Interviewer: The target is a cupin type-1 domain-containing protein from Polynucleobacter.

Target sequence: MKYFSLMQKIIALTFFSILTQQVYAQVTAKDFVVIKPDQVVWGDAPAGVKTAILYGDPNKPGMYVVRNIFPEGIMSSPHFHTQDRFVTVIKGTWYAGTDASWDPATTVGLPAGSMMFHPAGVVHFDGAIKGPTEIQIIGMGPVSTTPSYPNEPRFGKPHKLN

Starting minibinder: MSKIVELTESETKAVKKLFKKLKKALKKSKDEDKVEKKFKKDLKKILKDFSNEFTKEQAERLFSLQLAANSGDFSFYV

The predicted pose of the binder on its target:
Amino acid sequence: MKYFSLMQKIIALTFFSILTQQVYAQVTAKDFVVIKPDQVVWGDAPAGVKTAILYGDPNKPGMYVVRNIFPEGIMSSPHFHTQDRFVTVIKGTWYAGTDASWDPATTVGLPAGSMMFHPAGVVHFDGAIKGPTEIQIIGMGPVSTTPSYPNEPRFGKPHKLN
Amino acid sequence: MSKIVELTESETKAVKKLFKKLKKALKKSKDEDKVEKKFKKDLKKILKDFSNEFTKEQAERLFSLQLAANSGDFSFYV
Repeated sequence: MKYFSLMQKIIALTFFSILTQQVYAQVTAKDFVVIKPDQVVWGDAPAGVKTAILYGDPNKPGMYVVRNIFPEGIMSSPHFHTQDRFVTVIKGTWYAGTDASWDPATTVGLPAGSMMFHPAGVVHFDGAIKGPTEIQIIGMGPVSTTPSYPNEPRFGKPHKLN
Repeated sequence: MSKIVELTESETKAVKKLFKKLKKALKKSKDEDKVEKKFKKDLKKILKDFSNEFTKEQAERLFSLQLAANSGDFSFYV
């Protein structure tokens, strides 16, 4: 026995989601949010990368703030994003490559305090070489990522690909 | 009047402890769905003590992030 059709369930879920989004937007927009260093809760990513979402949701419309810690010698493999984003180096040195080579020798080292703008659709790879590196990413969601080499790991020890 | 919202010390410790357990379970298990069901239950339990909706959402997003990482979905890491 079915009390709701599929369409009625979809409409109800959509209506509820719209109402909750409106309430959260009003309350969140009025309050200050603080995350001190010892309050950051780190999740794990492959190859020992650590990641944290400090604000928002990269999969939804709106501003988000993410932090990543890359261990020594670990880099993202070549990829691009569907939306612009700003990368700020918080600690250590961030090595940025602007092609699909995955060759650390082609990178530019960016010390703590540096900012790099990553335009949507443009291939890059980046990570840590000497010592771990922490970065913060600010952007507008929704955002997705396309690897240049789907059969390579998203994070790992780089090796020249082209 | 606007307030300052942040994780309390106890909320931070609770989330960190749960993530350590989740990481260990994912490394040992061949059945991710079973681990997910258990940790959703454990997450719901600790959220009862959380102070506001922002800190609950923070914990839920971090849990989802860890499951996505384990399944190979990296669309929102970088």

Designer: All structures and binding changes here are computed predictions, not measurements.

Interviewer: The first mutant is L62N+N70F, in the binder's third helix. Leu62 rests against target Val41, and Asn70 has no lasting contact. Would the pair disrupt binding?

Designer: No, it enhances predicted binding and becomes the incumbent, the design we build on. Asn62 lies against target Ile53 and hydrogen-bonds to its backbone, while binder Phe70 finds no steady partner. An amide satisfying a backbone group is a plausible gain, though neither mutation is isolated.

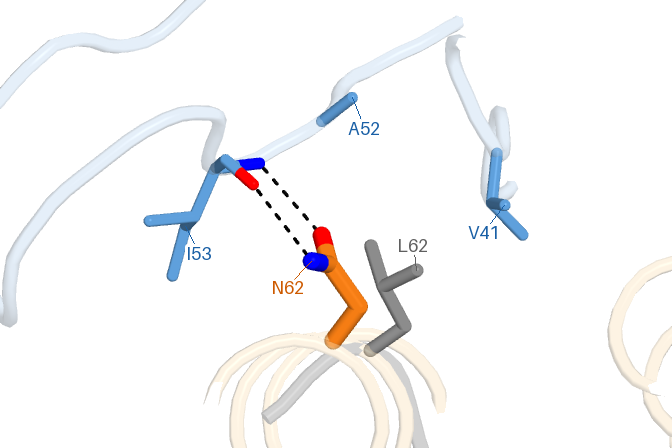
L62N beside target Val41, Ala52 and Ile53, with the old side chain gray, the new one orange and target residues blue. Dashes in these pictures mark polar contacts in a single prediction; the text counts only contacts that most of the models share.

Interviewer: Binder Arg61 touches target Gly56 and Asp57, bonding to the glycine's backbone, while Tyr77 in the binder's tail only grazes the target. Does R61I+Y77P do anything to binding?

Designer: Yes, it strengthens it in the model, and both mutations stay. Ile61 meets target Ile53 and Asp57, Pro77 settles on target Pro58, and binder Phe76 gains a backbone hydrogen bond to target Arg154. Proline may stiffen the tail usefully, but the credit can't be divided.

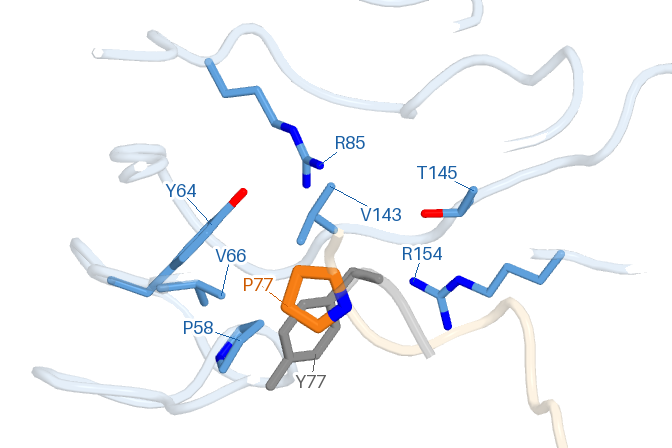
Y77P among target Pro58, Arg85, Thr145 and Arg154.

Interviewer: Is N62L+F74D favourable? Asn62 bonds to target Ile53, and Phe74 lies against target Thr145, Pro147, Pro153 and Arg154.

Designer: No, it is predicted to be very unfavourable. The binder can't be placed reliably, so its contacts are unknown. Leucine's side chain cannot hydrogen-bond, and aspartate puts a charge where a ring met prolines; either could hurt.

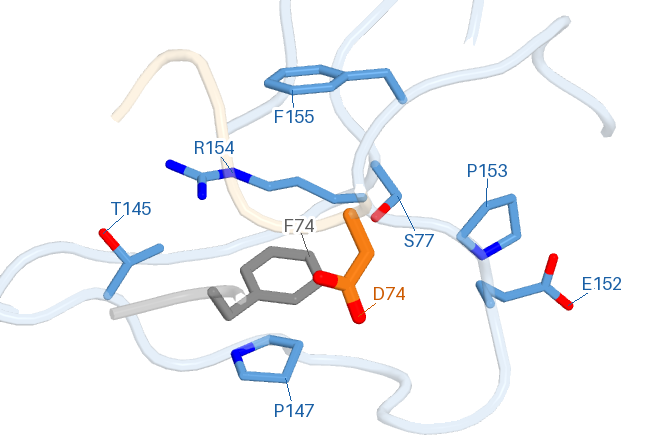
F74D laid onto the earlier design's pose, near target Thr145, Pro147, Pro153 and Arg154.

Interviewer: Would N62L+F74Y, replacing those same residues, disrupt binding?

Designer: Yes, severely, by the prediction. Leu62 touches target Val41 and Ile53 without the hydrogen bond, and Tyr74 keeps only target Arg154. The third helix also loses contact with target Ala52 and Ala45. Keeping a ring at 74 apparently isn't enough.

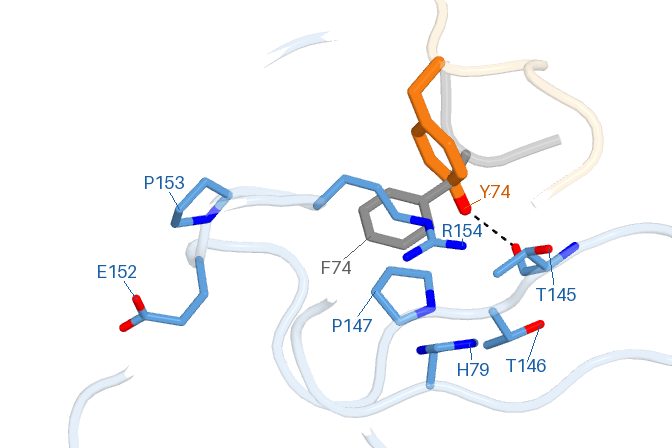
F74Y near target Thr145, Pro147, Pro153 and Arg154.

Interviewer: Binder Gln58 leans on target Tyr55 and bonds to the backbone of target Gly56. Does Q58V change anything?

Designer: Yes, it weakens computed binding. Valine just brushes target Ile53 and Leu54, and contacts shift elsewhere. It probably lacks both the reach and the polar tip this spot calls for.

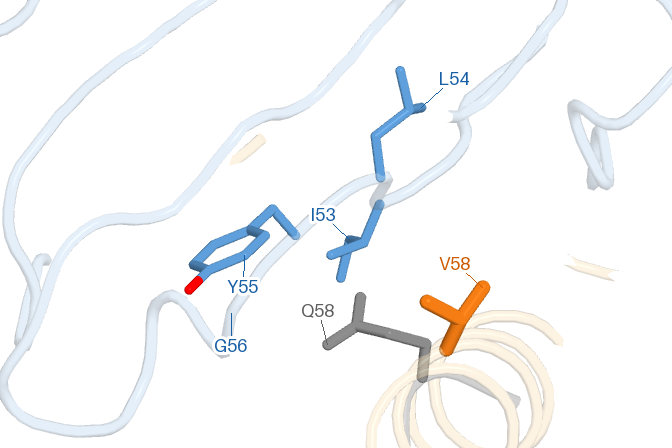
Q58V beside target Ile53, Leu54, Tyr55 and Gly56.

Interviewer: Could you say whether M1K+Q66I is favourable? Met1 skims target Asp31; Gln66 covers target Gly43 and bonds to the backbone of target Asp44.

Designer: No, the model finds it strongly unfavourable. Lys1 holds no contact. Ile66 stays on Gly43 without the hydrogen bond, and binder Asn62 loses its packing against target Ile53. I suspect position 66, since Met1 touches so little.

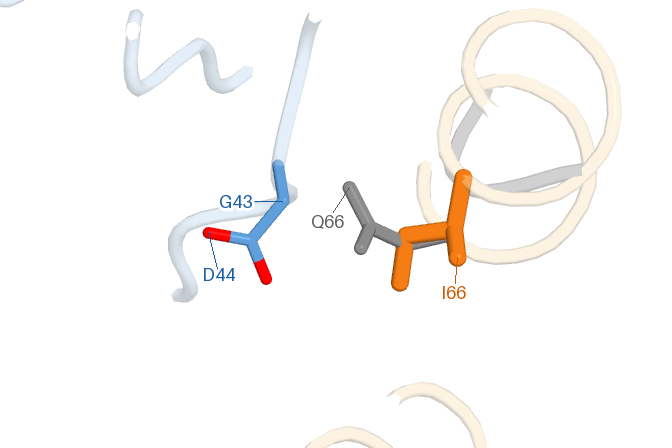
Q66I near target Gly43 and Asp44, with the old binder laid onto the new pose.

Interviewer: Binder Leu7 bonds through its backbone to target Gln39, and Asn62 holds target Ile53. Would L7E+N62S disrupt binding?

Designer: Yes, predicted binding falls sharply, with no trustworthy placement. Serine may be too short to replace asparagine, or glutamate may unsettle the binder's opening segment.

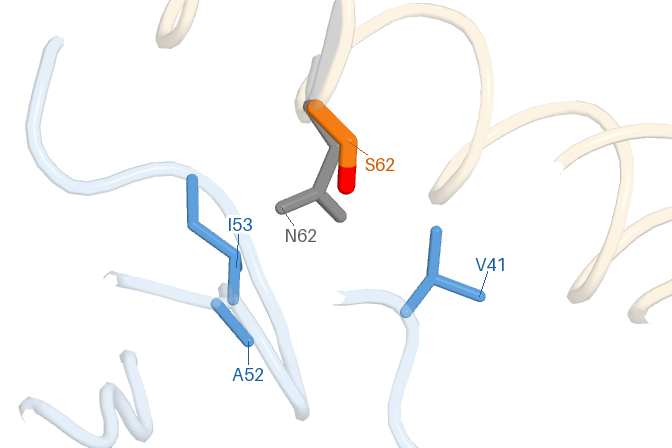
N62S beside target Val41, Ala52 and Ile53.

Interviewer: Does V5K+Q58A affect binding at all? Val5 touches target Asp31 and pairs backbones with target Phe32 and Val34; Gln58 engages target Tyr55 and Gly56.

Designer: Yes, it greatly weakens modelled binding and leaves the arrangement uncertain. Alanine removes the amide, and lysine may suit strand-like pairing less than branched valine does. Their effects can't be separated.

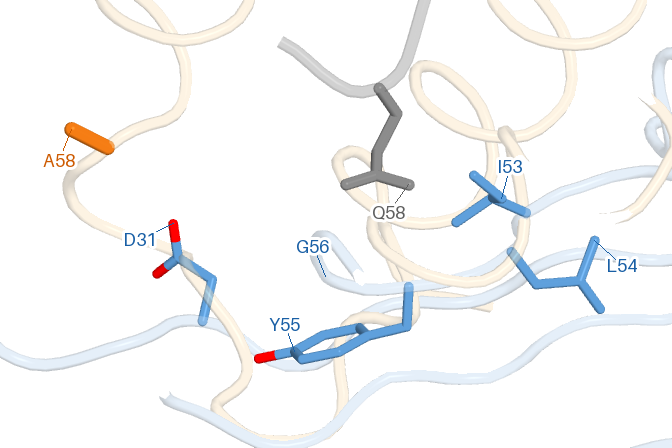
Q58A laid onto the earlier design's pose, near target Ile53, Tyr55 and Gly56.

Interviewer: N62L+P77Y restores starting residues where Asn62 meets target Ile53 and Pro77 meets target Pro58. Is that favourable?

Designer: No, it is predicted to be far worse, with no dependable structure to inspect. That suggests at least one of Asn62 and Pro77 matters to the earlier gains, since binder Ile61 and Phe70 don't sustain them.

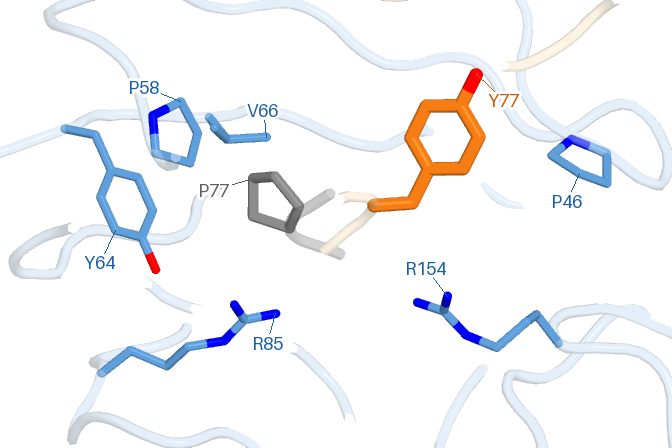
P77Y among target Pro58, Val66, Arg85 and Arg154.

Interviewer: Binder Ser2 bonds to the backbone of target Lys30 and touches target Phe32. Would S2G disrupt binding?

Designer: No, it enhances computed binding and becomes the incumbent. Gly2 hardly reaches Phe32, but binder Phe54 and Ile61 pick up target Ala29 and Gly56 respectively, and Asn62 adds a bond to the backbone of target Val41. Other contacts disappear, so the cause is unclear; a flexible end may let the binder resettle.

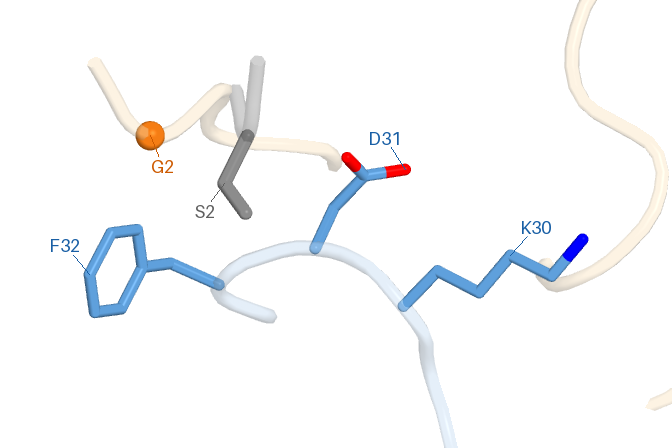
S2G beside target Lys30, Asp31 and Phe32.

Interviewer: Binder Asn62 now bonds to target Val41 and Ile53, and Phe74 touches target Thr145, Pro147 and Arg154. Does N62L+F74Y do anything on this background?

Designer: Yes, predicted binding is again much weaker, this time without a credible placement. Losing the amide is the common thread, although tyrosine's added hydroxyl could contribute.

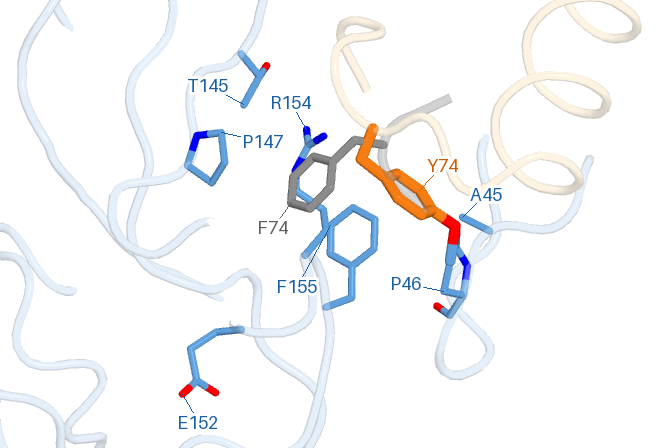
F74Y near target Pro46, Thr145, Pro147 and Arg154.

Interviewer: Is Q66M favourable? Gln66 currently sits on target Gly43 and bonds to the target backbone there and at Val41.

Designer: No, it is unfavourable in the model. Methionine keeps the Gly43 contact but not the bonds, and binder Asn62 lets go of Val41. The amide seems to support a polar network in this particular arrangement.

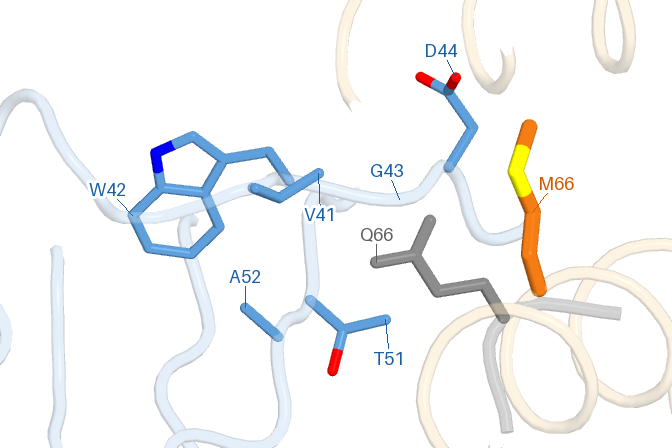
Q66M near target Val41, Gly43 and Asp44.

Interviewer: Binder Leu65 rests on target Ile53. Would L65S disrupt binding?

Designer: No, predicted binding looks undisturbed, and the incumbent keeps leucine. Serine scarcely reaches Ile53, while contacts elsewhere come and go. Leucine's packing appears dispensable, or readily compensated.

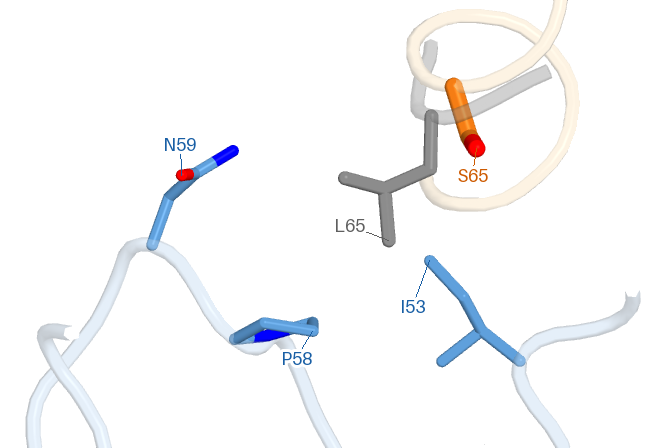
L65S beside target Ile53, Pro58 and Asn59.

Interviewer: Val15, in the binder's first helix, touches target Val41. Does V15L do anything?

Designer: Yes, it strengthens modelled binding and is carried forward. Leu15 touches the same valine, while binder Asn62 loses its bond there. The longer hydrophobic side chain may fill the space better, though the contacts alone don't explain the gain.

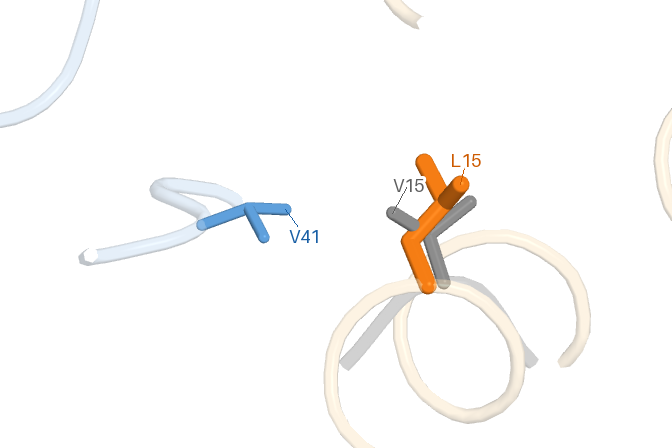
V15L beside target Val41.

Interviewer: Binder Phe54 contacts target Thr28, Ala29, Val33 and Tyr55, and Leu65 contacts target Ile53 and Pro58. Is F54M+L65K a favourable change?

Designer: No, computed binding declines. Met54 retains only Val33, while Lys65 keeps Ile53 and hydrogen-bonds to target Asn59. Binder Gln66 and Pro77 also lose bonds. Since position 65 tolerates serine, I suspect the loss of the broad aromatic face, without clearing lysine.

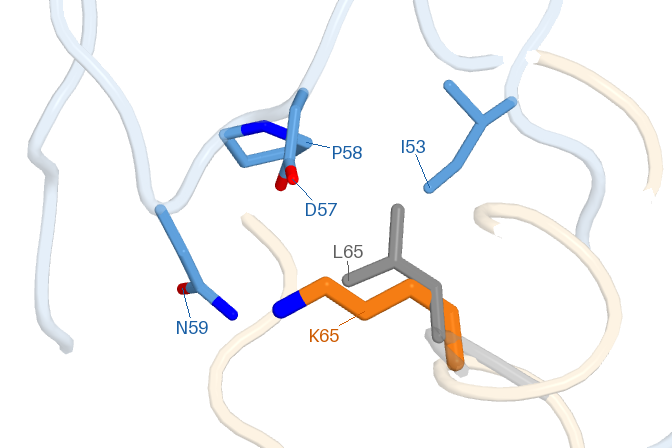
L65K near target Ile53, Asp57, Pro58 and Asn59.

Interviewer: Would T12N+G72D disrupt binding? Thr12 lies against target Gln39, and Gly72 lightly brushes target Pro46 and Arg154.

Designer: Yes, predicted binding weakens. Asn12 bonds to the target backbone at Asp38, and Asp72 does so at Arg154 while touching Pro46. However, binder Lys16 and Phe76 lose their packing on target Val41 and Thr51. New hydrogen bonds may not repay lost packing and the cost of shedding water.

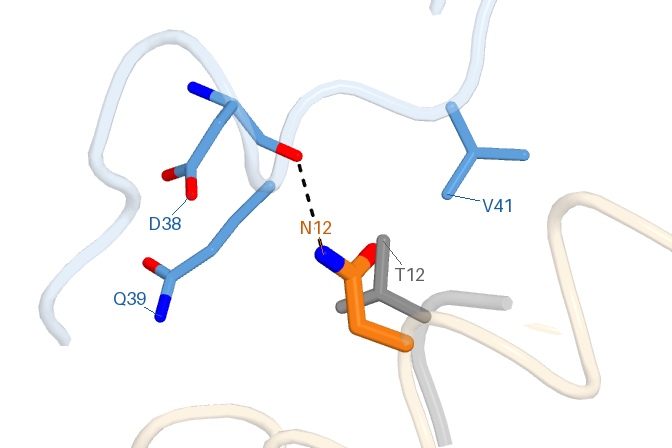
T12N beside target Asp38, Gln39 and Val41.

Interviewer: Binder Val5 pairs with target Phe32 and Val34. Binder Lys23 forms a salt bridge with target Asp44, close to the like charge of target Lys50. Does V5I+K23G make any difference?

Designer: Yes, it strengthens computed binding and becomes the incumbent. Ile5 preserves valine's contacts. Gly23 all but leaves Asp44, yet binder Lys27 takes over the salt bridge, and binder Lys3 regains a backbone bond to target Asp31. Isoleucine probably suits the extended backbone, but either mutation could supply the gain.

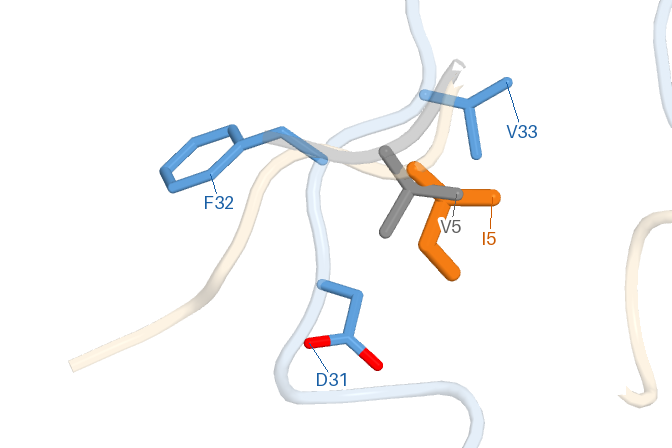
V5I beside target Asp31, Phe32 and Val33.

Interviewer: Binder Gln66 now touches target Gly43 and Asp44, bonding to the latter's backbone. Is Q66M favourable here?

Designer: It is predicted to be neutral, so glutamine stays. Methionine again touches only Gly43. Its earlier cost may reflect the network around target Val41, where this incumbent's Gln66 has no bond to lose.

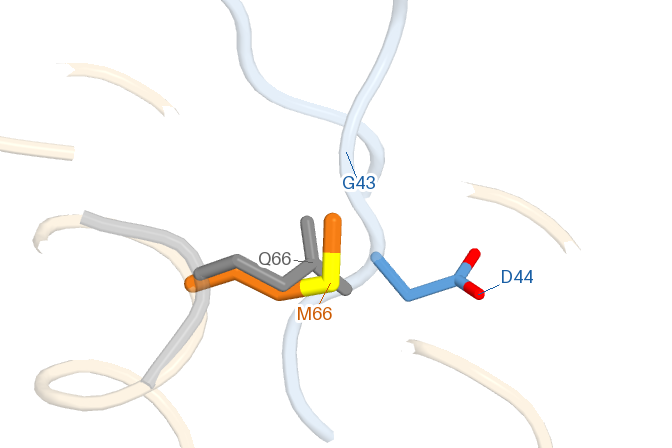
Q66M beside target Gly43 and Asp44.

Interviewer: Binder Phe74 now only grazes target Thr145, and Ser75 has no regular partner. Would F74P+S75K disrupt binding?

Designer: No, modelled binding is about the same, and neither mutation is kept. Pro74 makes a backbone-to-backbone bond with Thr145, and Lys75 reaches target Asn59. The tail seems able to adopt comparably good arrangements.

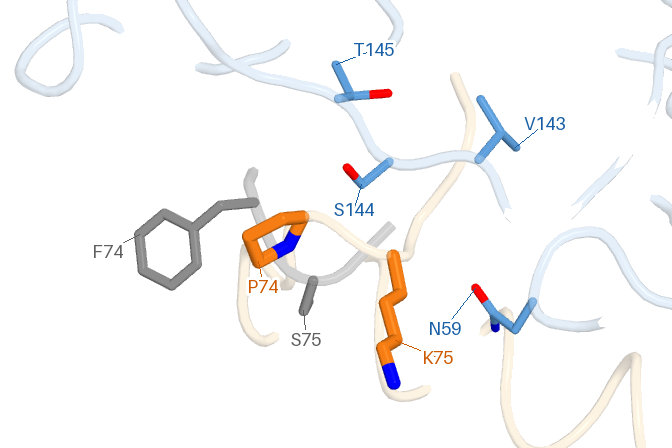
F74P+S75K near target Asn59, Val143, Ser144 and Thr145.

Interviewer: Which design comes out best overall?

Designer: The one carrying S2G+V5I+V15L+K23G+R61I+N62's substitution L62N, together with N70F+Y77P. It is predicted to bind far better than the start, with a confidently modelled interface.

Final sequence: MGKIIELTESETKALKKLFKKLGKALKKSKDEDKVEKKFKKDLKKILKDFSNEFTKEQAEINFSLQLAAFSGDFSFPV

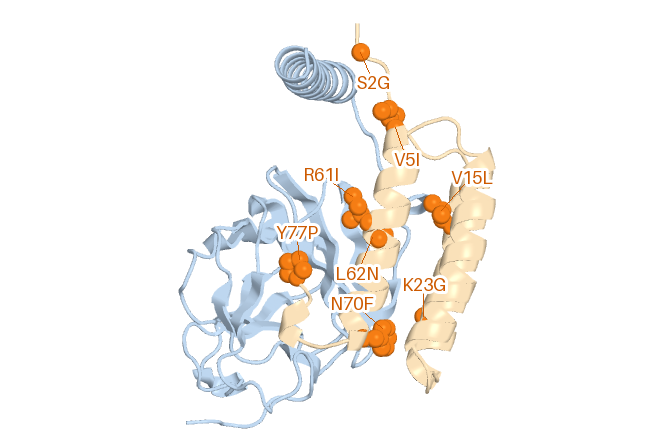
The whole final complex, with the target pale blue, the binder pale orange and side chains that differ from the start as orange spheres.

Interviewer: What does this target want from a binder?

Designer: The predictions favour amides on the third helix that reach the target's backbone: Gln58 to target Gly56, Asn62 to target Ile53 and, depending on context, Gln66 to target Asp44. Every mutant that replaces Asn62 fares far worse, though each carries another mutation.

They also favour an extended opening segment, with a branched hydrophobic residue at binder position 5 pairing along target Phe32 to Val34. Nonpolar packing surrounds these bonds: binder Leu15 on target Val41, aromatic Phe54 on target Val33 and Tyr55, and Pro77 on target Pro58. A lysine on the first helix complements target Asp44.

The predictions argue against small nonpolar residues at binder position 58, leucine or serine at 62, probably isoleucine at 66, and adding polar contacts at the expense of packing. Binder positions 65, 74 and 75 accept some changes, but tolerance on one background may not carry over to another.